Researcher: The target is a TlpA family protein disulfide reductase from Flavobacteriaceae, with this sequence: MIRFKKLLVYFFCPFLFIACKNGAGANAASVESSYKNLRTVDFKNLQPLLSKEDGQIYVVNFWATWCRPCVEELPYFEKLHEEERAQVTLVSLDLPKLKETHLVPFLDKRQILAPVLLLDDPNTNAWIPQVDKSWSGAIPATLIYKDNERVFYEKPFKTYEDLLNAVQKLKD

The starting design is a 68-residue minibinder: MKEEAKKELEFAFEDFQDILQKAYRVVMSSDGNSEESLRKIRREYELLKQAKQNFVEKYEEYLEALEQ

The predicted pose of the binder on its target:
Amino acid sequence: MIRFKKLLVYFFCPFLFIACKNGAGANAASVESSYKNLRTVDFKNLQPLLSKEDGQIYVVNFWATWCRPCVEELPYFEKLHEEERAQVTLVSLDLPKLKETHLVPFLDKRQILAPVLLLDDPNTNAWIPQVDKSWSGAIPATLIYKDNERVFYEKPFKTYEDLLNAVQKLKD
Amino acid sequence: MKEEAKKELEFAFEDFQDILQKAYRVVMSSDGNSEESLRKIRREYELLKQAKQNFVEKYEEYLEALEQ
């Protein structure tokens, strides 16, 4: 006699497991991992990032949370990073004392995954020309380079396509 | 919310205050007679405009939050 058709009762385990499984894949803690290691650097420690000679394309963007056109273009740099089209670094010029109270939460809220550095170097007259001789120091500003080929942009990119086109000029 | 908007205004004020002080120091320490001196003055002016605009925007957002 097939009494063990009632053993199918134990497949209620599958139904139980469905409910448990829904929570396992989504940990809220993952949102905080990318910016826990946000470094504060002076220009001496930033400089090696501006002159790598490994055949890769580097995109170094200077920005701040108080710079509206900088903030508006951040999604374009994030997309460039996510699609692995260049080595992106976002260099913040925000006040160091506001790093933990404003900059970190700002990045968290926008889910920025591209590498971010906080540049703390008050000697702006010395380091700004070392990034590019033509740079006034206004932001947004973006250095795009590959080995010894470089282009400097002292303007926002209005679209992702504009940014991508600038990167693609150096792939040749 | 009012509390969040007020906090954003406080951050914007700190940024504006810092940049204003830097711009003032550059103007008072430079004579504007060289291309380098002019470049420093112009740089601080451009940054000051952006920080001011951000402060005004946060002030308006806080005012809007108070009026709702």
């Amino acid at each position: 006699m097939i009494r063990f058709k009632k053993l199918l009762v134990y497949f209620f385990c599958p139904f139980l497991f469905i409910a448990c499984k829904n929570g396992a894949g989504a940990n809220a803690a993952s949102v905080e991992s990318s910016y826990k290691n946000l470094r504060t650097v002076d220009f001496k420690n930033l400089q090696p990032l501006l002159s790598k000679e490994d055949g890769q394309i580097y995109v170094v963007n200077f920005w701040a949370t108080w710079c509206r056109p900088c903030v508006e273009e951040l999604p374009y740099f994030e997309k460039l990073h996510e699609e692995e089209r260049a080595q992106v670094t976002l260099v913040s010029l925000d006040l160091p004392k506001l790093k933990e109270t404003h900059l970190v939460p700002f990045l968290d809220k926008r889910q920025i995954l591209a590498p971010v550095l906080l540049l703390d170097d008050p000697n702006t007259n010395a380091w700004i020309p070392q990034v590019d001789k033509s740079w006034s120091g206004a932001i947004p500003a973006t250095l795009i380079y590959k080995d010894n080929e470089r282009v400097f942009y002292e303007k926002p990119f209005k679209t992702y396509e504009d940014l991508l086109n600038a990167v693609q000029k150096l792939k040749d | 919310m009012k509390e969040e908007a007020k906090k954003e205004l406080e951050f914007a004020f700190e940024d504006f205050q810092d940049i204003l002080q830097k711009a003032y120091r550059v103007v008072m320490s430079s004579d504007g007679n060289s291309e380098e001196s002019l470049r420093k003055i112009r740089r601080e002016y451009e940054l000051l405009k952006q920080a001011k605009q951000n402060f005004v925007e946060k002030y308006e957002e806080y005012l809007e939050a108070l009026e709702q």

Where does it sit?

Modeller: All structures and binding effects here are computed, not measured. Two binder helices cover a site of loops and helices around the target's Trp66. The first runs past the target's Leu95, Lys97, Leu98 and His102, the second past its Arg68, Asn125, Ile128 and Ile139. Mutations are always in the binder, and each design is built from and compared with the best so far, the template.

Researcher: What about F11Y/D18W? In the first helix, Phe11 rests on the target's Leu98, Thr101 and His102, and Asp18 on its Leu95.

Modeller: That design is predicted to bind worse. Tyr11 hydrogen-bonds to the target's Thr101 backbone and Trp18 spreads over its Asp94, Leu95 and Pro96, so the contacts don't explain the loss.

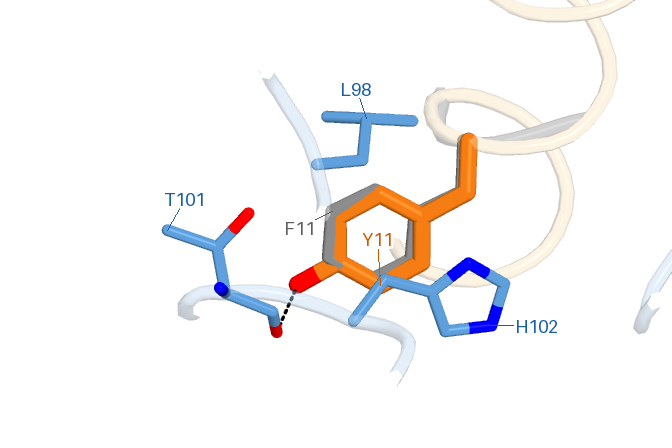
F11Y beside target Leu98, Thr101 and His102, with the old side chain gray, the new one orange and target residues blue. In every panel, a dashed line is a polar contact in that particular model; the text counts only contacts that most of the models share.

Researcher: And D15F? Asp15 lies against the target's Trp66, near the like charge of its Asp94.

Modeller: It is predicted to be strongly deleterious. No reliable pose emerges. The charge repulsion would be gone, but a phenyl ring may be too bulky here.

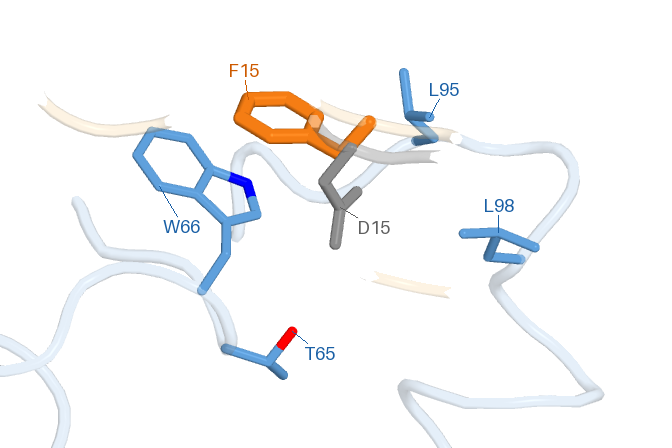
D15F near target Trp66, Leu95 and Leu98.

Researcher: E36A/E44Q changes two second-helix glutamates, neither in steady contact with the target.

Modeller: The pair is expected to hurt badly. The binder's placement becomes uncertain, for reasons the contacts don't reveal.

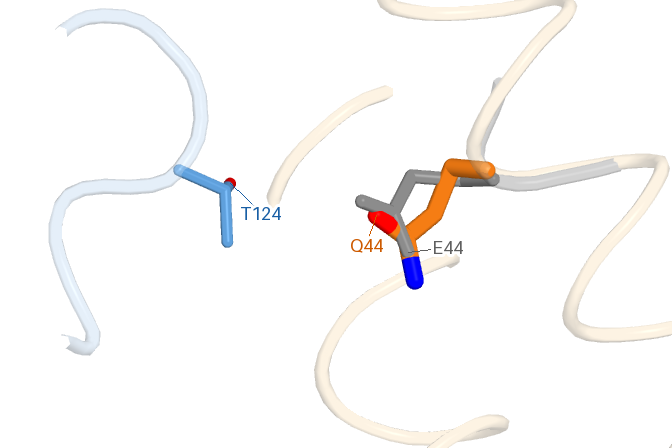
E44Q near target Thr124, overlaid on the template's pose.

Researcher: What about D15V/L47F/K52F? Asp15 and the second helix's Leu47 both touch the target's Trp66, while Lys52 has no lasting contact.

Modeller: This is a better predicted binder and becomes the template. Val15 and Phe47 both meet the target's Trp66, Phe47 also reaches its Gly137, and Phe52 stays off the interface. Glu14 trades a salt bridge with the target's Lys97 for contact with its Leu98. Removing a repelled charge and adding nonpolar surface probably help, though no single mutation can be credited.

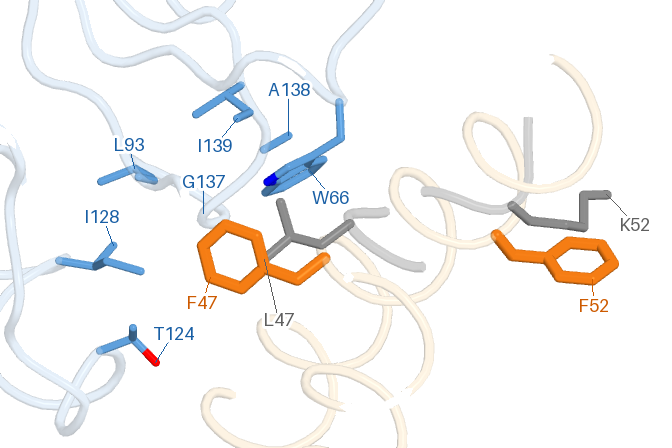
L47F and K52F, with target residues including Trp66, Leu93, Ile128 and Gly137.

Researcher: And E8T/I19W/K22Y? Ile19 contacts the target's Trp66, while Glu8 only grazes its His102, and Lys22 its Pro122 and Thr124.

Modeller: That is predicted to bind far worse, with no dependable pose. Tryptophan at 19 may crowd the target's Trp66, but the other mutations could contribute.

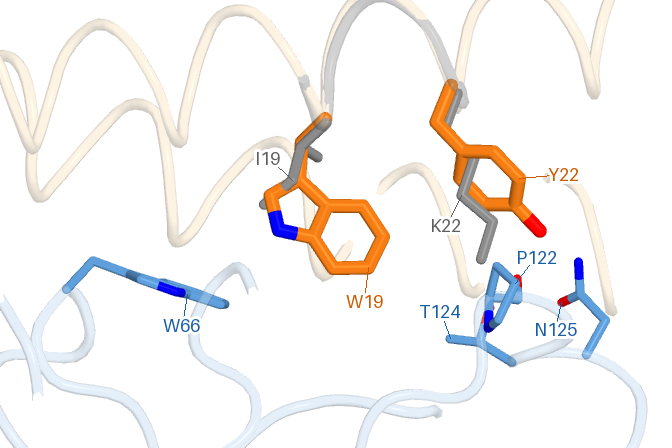
K22Y and I19W on the template's pose, near target Trp66, Pro122 and Thr124.

Researcher: V15F/R43V replaces the valine against the target's Trp66 and the second-helix arginine against its Ile128.

Modeller: It is a poorer predicted binder. Val43 keeps that contact, and Phe15 touches the target's Trp66, Leu95, Leu98 and His102. More contact need not mean a better fit: both designs with Phe15 suggest it is oversized, although Val43 may share the blame here.

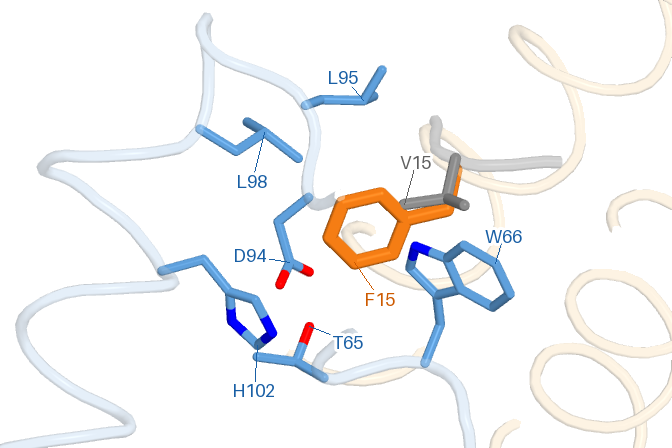
V15F among target Trp66, Leu95, Leu98 and His102.

Researcher: How about D18E/Q50I? Asp18 touches the target's Leu95 and forms a salt bridge with its Lys97. Gln50, in the second helix, lies on the target's Trp66 and hydrogen-bonds to its Ile139 backbone.

Modeller: The pair is predicted to be beneficial and is carried forward. Glu18 keeps both contacts and also lies along the target's Lys97. Ile50 gives up the hydrogen bond and nestles among the target's Trp66, Cys67 and Ile139, while Phe47 leaves that tryptophan. Longer reach at 18, a nonpolar match at 50, or both could explain the gain.

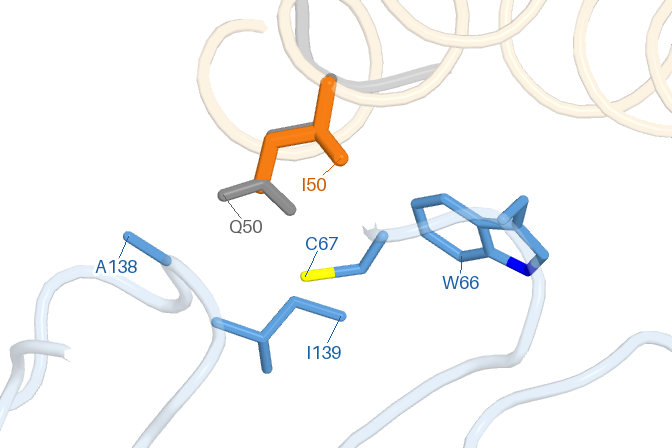
Q50I beside target Trp66, Cys67, Ala138 and Ile139.

Researcher: What does I19L do, where isoleucine leans on the target's Trp66?

Modeller: It is predicted to be neutral, so the template stays. Leucine makes the same contact, presumably because it is similarly sized and nonpolar.

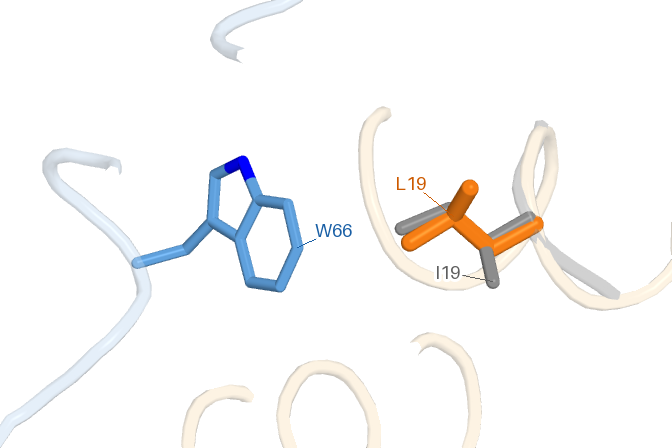
I19L beside target Trp66, with the template overlaid on the new pose.

Researcher: And I19L/E36A/R43Q? Besides Ile19 on the target's Trp66, Glu36 and Arg43 now hydrogen-bond to its Asn125, and Arg43 touches its Ile128 and Pro129.

Modeller: That design is predicted to bind about equally well and isn't kept. Leu19 holds its contact, while Ala36 only brushes the target's Asn125. Gln43 hydrogen-bonds to the target's Thr124 and Asn125 backbone, and the binder's Arg39 picks up the target's Asn125 and Pro129. Gains and losses may cancel.

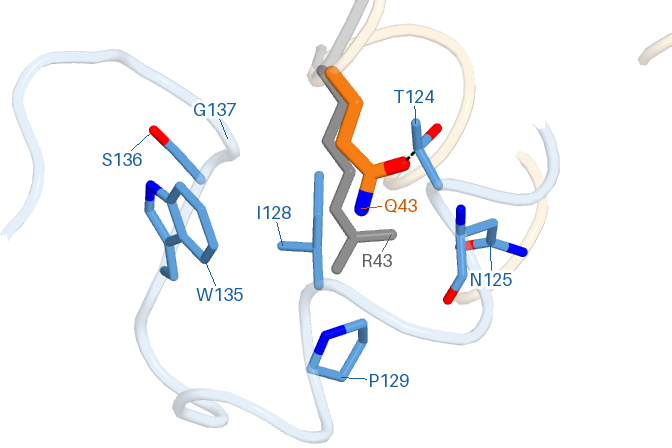
R43Q near target Thr124, Asn125, Ile128 and Pro129.

Researcher: Consider F11V/V15D/F47L. Phe11 covers the target's Leu98, Thr101 and His102, Val15 its Trp66 and Leu95, and Phe47 its Leu93 and Ile128.

Modeller: Together they are expected to hurt greatly, and the binder finds no convincing placement. Shrinking two nonpolar side chains while returning a charge to 15 probably undermines both helices' packing.

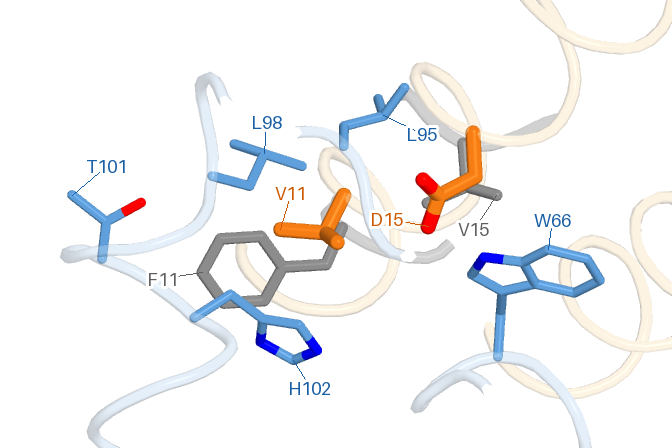
V15D and F11V near target Trp66, Leu95, Leu98 and His102.

Researcher: What about E14D/A51L? Glu14 lies on the target's Leu98, and Ala51, in the second helix, on its Trp66.

Modeller: It is a much poorer predicted binder. Both new residues only skim the target, and the hydrogen bonds from Glu8 to the target's His102 and from Lys22 to its Pro122 backbone disappear. Leucine may not fit where alanine did, or aspartate may be too short.

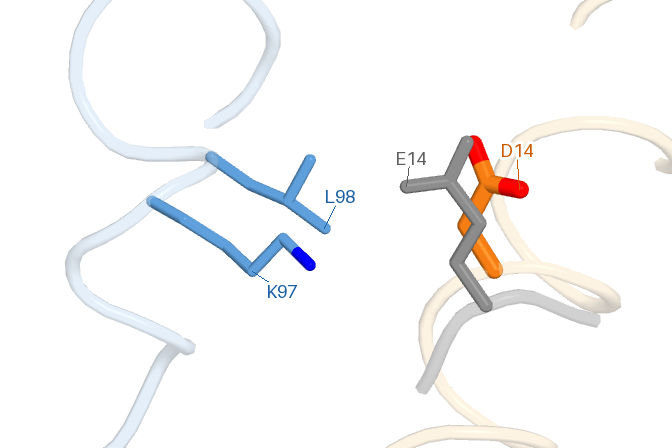
E14D beside target Lys97 and Leu98.

Researcher: E8Q/F11L/K22Q changes both of those hydrogen-bonding residues, plus the ring over the target's Leu98, Thr101 and His102.

Modeller: That is predicted to be deleterious. Gln8 just grazes the target's Lys109, Gln22 has no steady partner, and Leu11 keeps only the target's His102, where Glu14 and Val15 also gather. Losing the original hydrogen bonds may let the first helix shift.

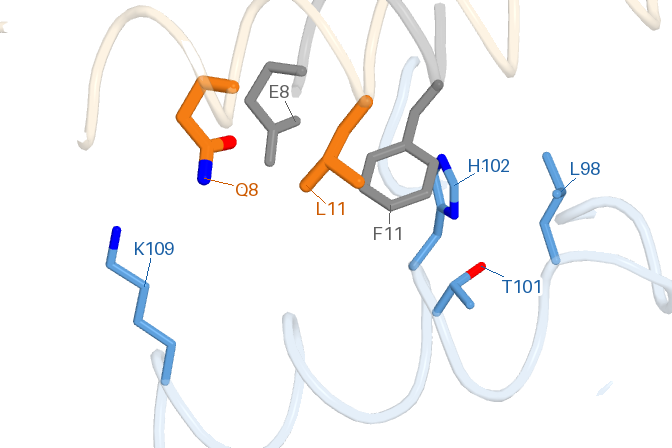
F11L and E8Q near target Leu98, Thr101, His102 and Lys109.

Researcher: And E18R/E44D/E57H? Glu18 and Glu57 form salt bridges with the target's Lys97 and Arg68, respectively, while Glu44 hardly reaches its Thr124.

Modeller: The design is predicted to bind much worse. Arg18 puts a positive charge beside the target's Lys97, His57 touches its Arg68 without a salt bridge, and Asp44 makes no steady contact. Lost charge pairing is the likely cause, though the mutations aren't separated.

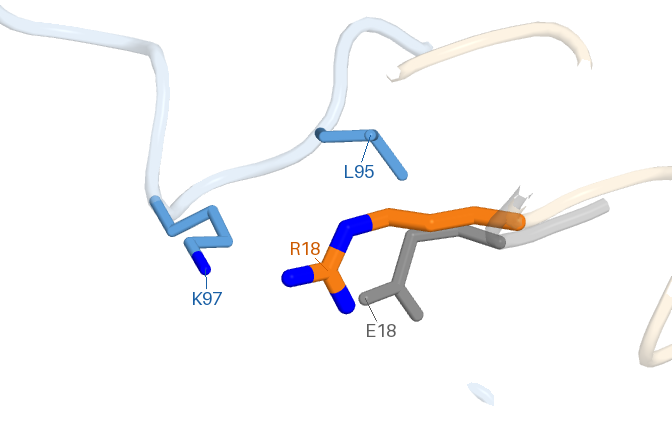
E18R beside target Leu95 and Lys97.

Researcher: What of I19W/K22H/A51R? Ile19 and Ala51 touch the target's Trp66, and Lys22 bonds to its Pro122 backbone.

Modeller: This set is predicted to be highly deleterious, leaving no trustworthy pose. As with the earlier enlargements at 19 and 51, crowding around the target's Trp66 is plausible.

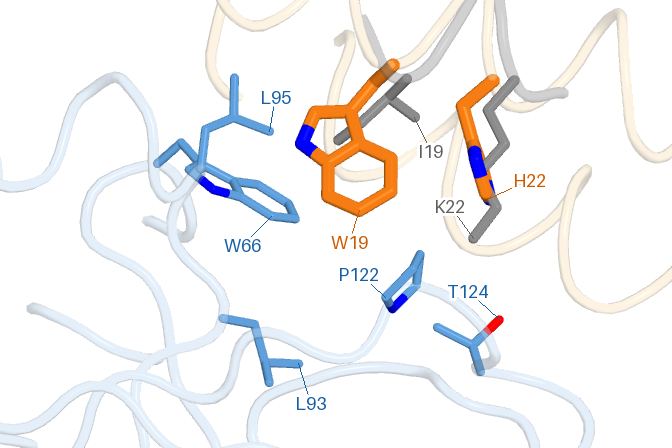
I19W and K22H on the template's pose, near target Trp66, Leu93 and Pro122.

Researcher: What about R43Q alone? Arg43 hydrogen-bonds to the target's Asn125 and rests on its Ile128 and Pro129.

Modeller: It is expected to help, and joins the template. Gln43 bonds to the target's Asn125 backbone and lies against that residue and Ile128, while the binder's Arg39 takes over the proline contact. A shorter polar side chain may fit more neatly. The contacts don't settle why it brought no gain alongside I19L/E36A.

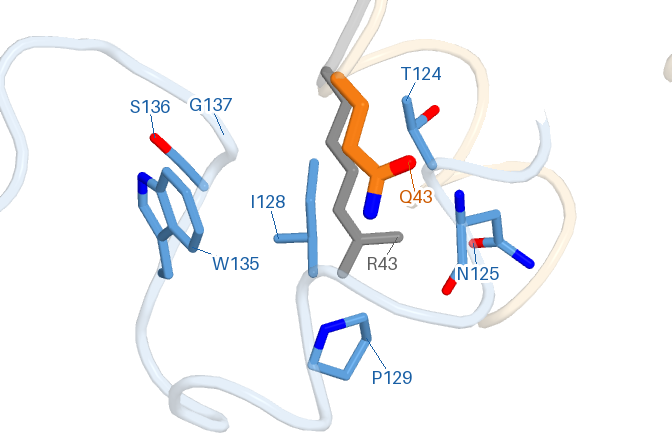
R43Q among target Asn125, Ile128 and Pro129.

Researcher: And K7R/F11I/K40E? Lys7 has no stable contact, Phe11 covers the target's Leu98, Thr101 and His102, and Lys40 touches its Asn125.

Modeller: The combination is predicted to be neutral and isn't adopted. Arg7 brushes the target's Thr101, Ile11 keeps only its His102, and Glu40 still meets its Asn125. Glu8 and Glu36 lose their hydrogen bonds, but Glu14 regains a salt bridge to the target's Lys97, which may compensate.

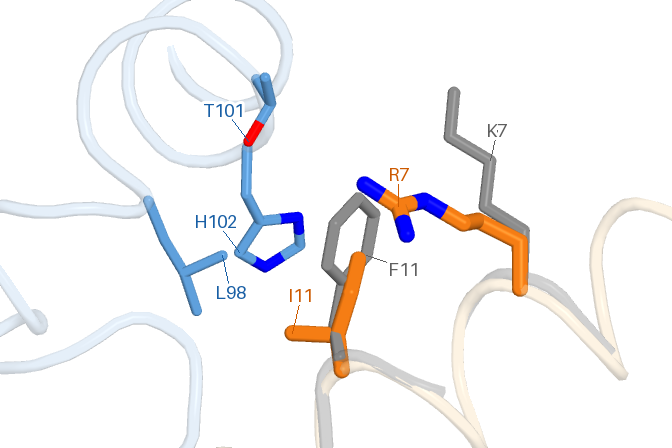
F11I and K7R near target Leu98, Thr101 and His102.

Researcher: K22R swaps the lysine that bonds to the target's Pro122 backbone for another positive residue.

Modeller: It is predicted to bind worse. Arg22 finds no steady contact, and Phe47 loses touch with the target's Thr124. Lysine's geometry seems to matter beyond its charge.

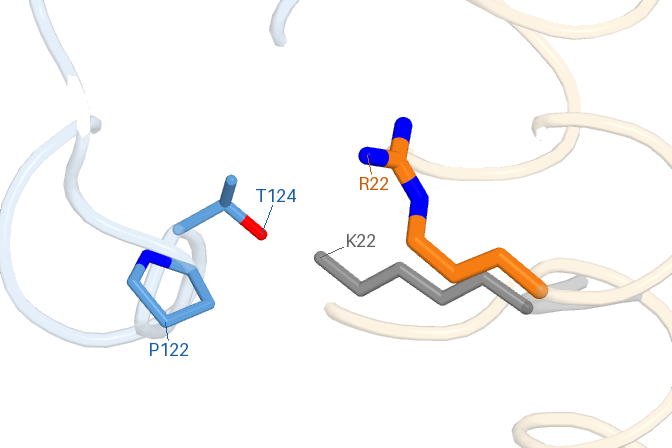
K22R beside target Pro122 and Thr124.

Researcher: And E36A alone, where glutamate hydrogen-bonds to the target's Asn125?

Modeller: It is expected neither to help nor to hurt, so Glu36 stays. Alanine scarcely reaches that asparagine, suggesting the bond is dispensable. This casts suspicion on E44Q in the earlier pair, although that template was different.

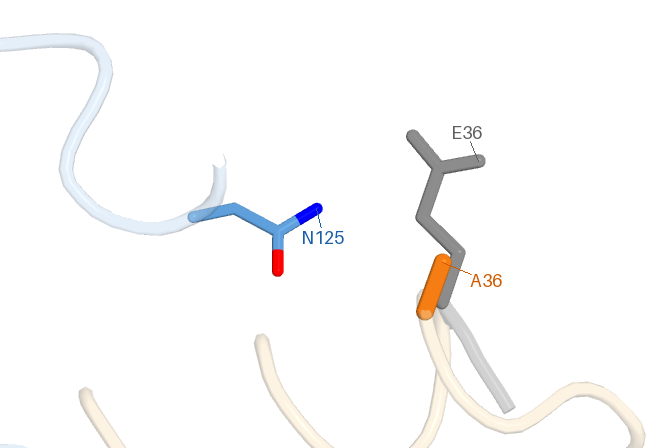
E36A beside target Asn125.

Researcher: Which design is best overall?

Modeller: The one carrying D15V/D18E/R43Q/L47F/Q50I/K52F. It is predicted to bind far better than the start, with a confidently modelled interface: MKEEAKKELEFAFEVFQEILQKAYRVVMSSDGNSEESLRKIRQEYEFLKIAFQNFVEKYEEYLEALEQ

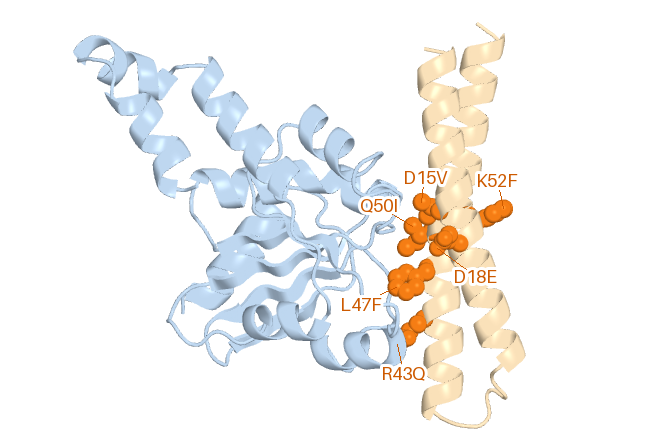
The final complex, with the target pale blue, the binder pale orange and side chains changed from the start as orange spheres.

Researcher: So what does this target want from a binder?

Modeller: The predictions favor compact nonpolar side chains around the target's Trp66: valine at binder position 15, isoleucine or leucine at 19, isoleucine at 50 and alanine at 51. Rings fit farther out, with Phe47 on the target's Leu93, Thr124 and Ile128, and Phe11 on its Leu98, Thr101 and His102, though isoleucine at 11 is tolerated in one combination.

Around that core, they favor acidic residues at 4, 18 and 57, facing the target's Lys109, Lys97 and Arg68. Lysine at 22 and glutamine at 43 bond to the target's backbone, and single mutations support both choices. Mostly on the evidence of combined mutations, the predictions disfavor bulk at 15, 19 or 51, a negative charge at 15, and giving up the salt bridges at 18 and 57.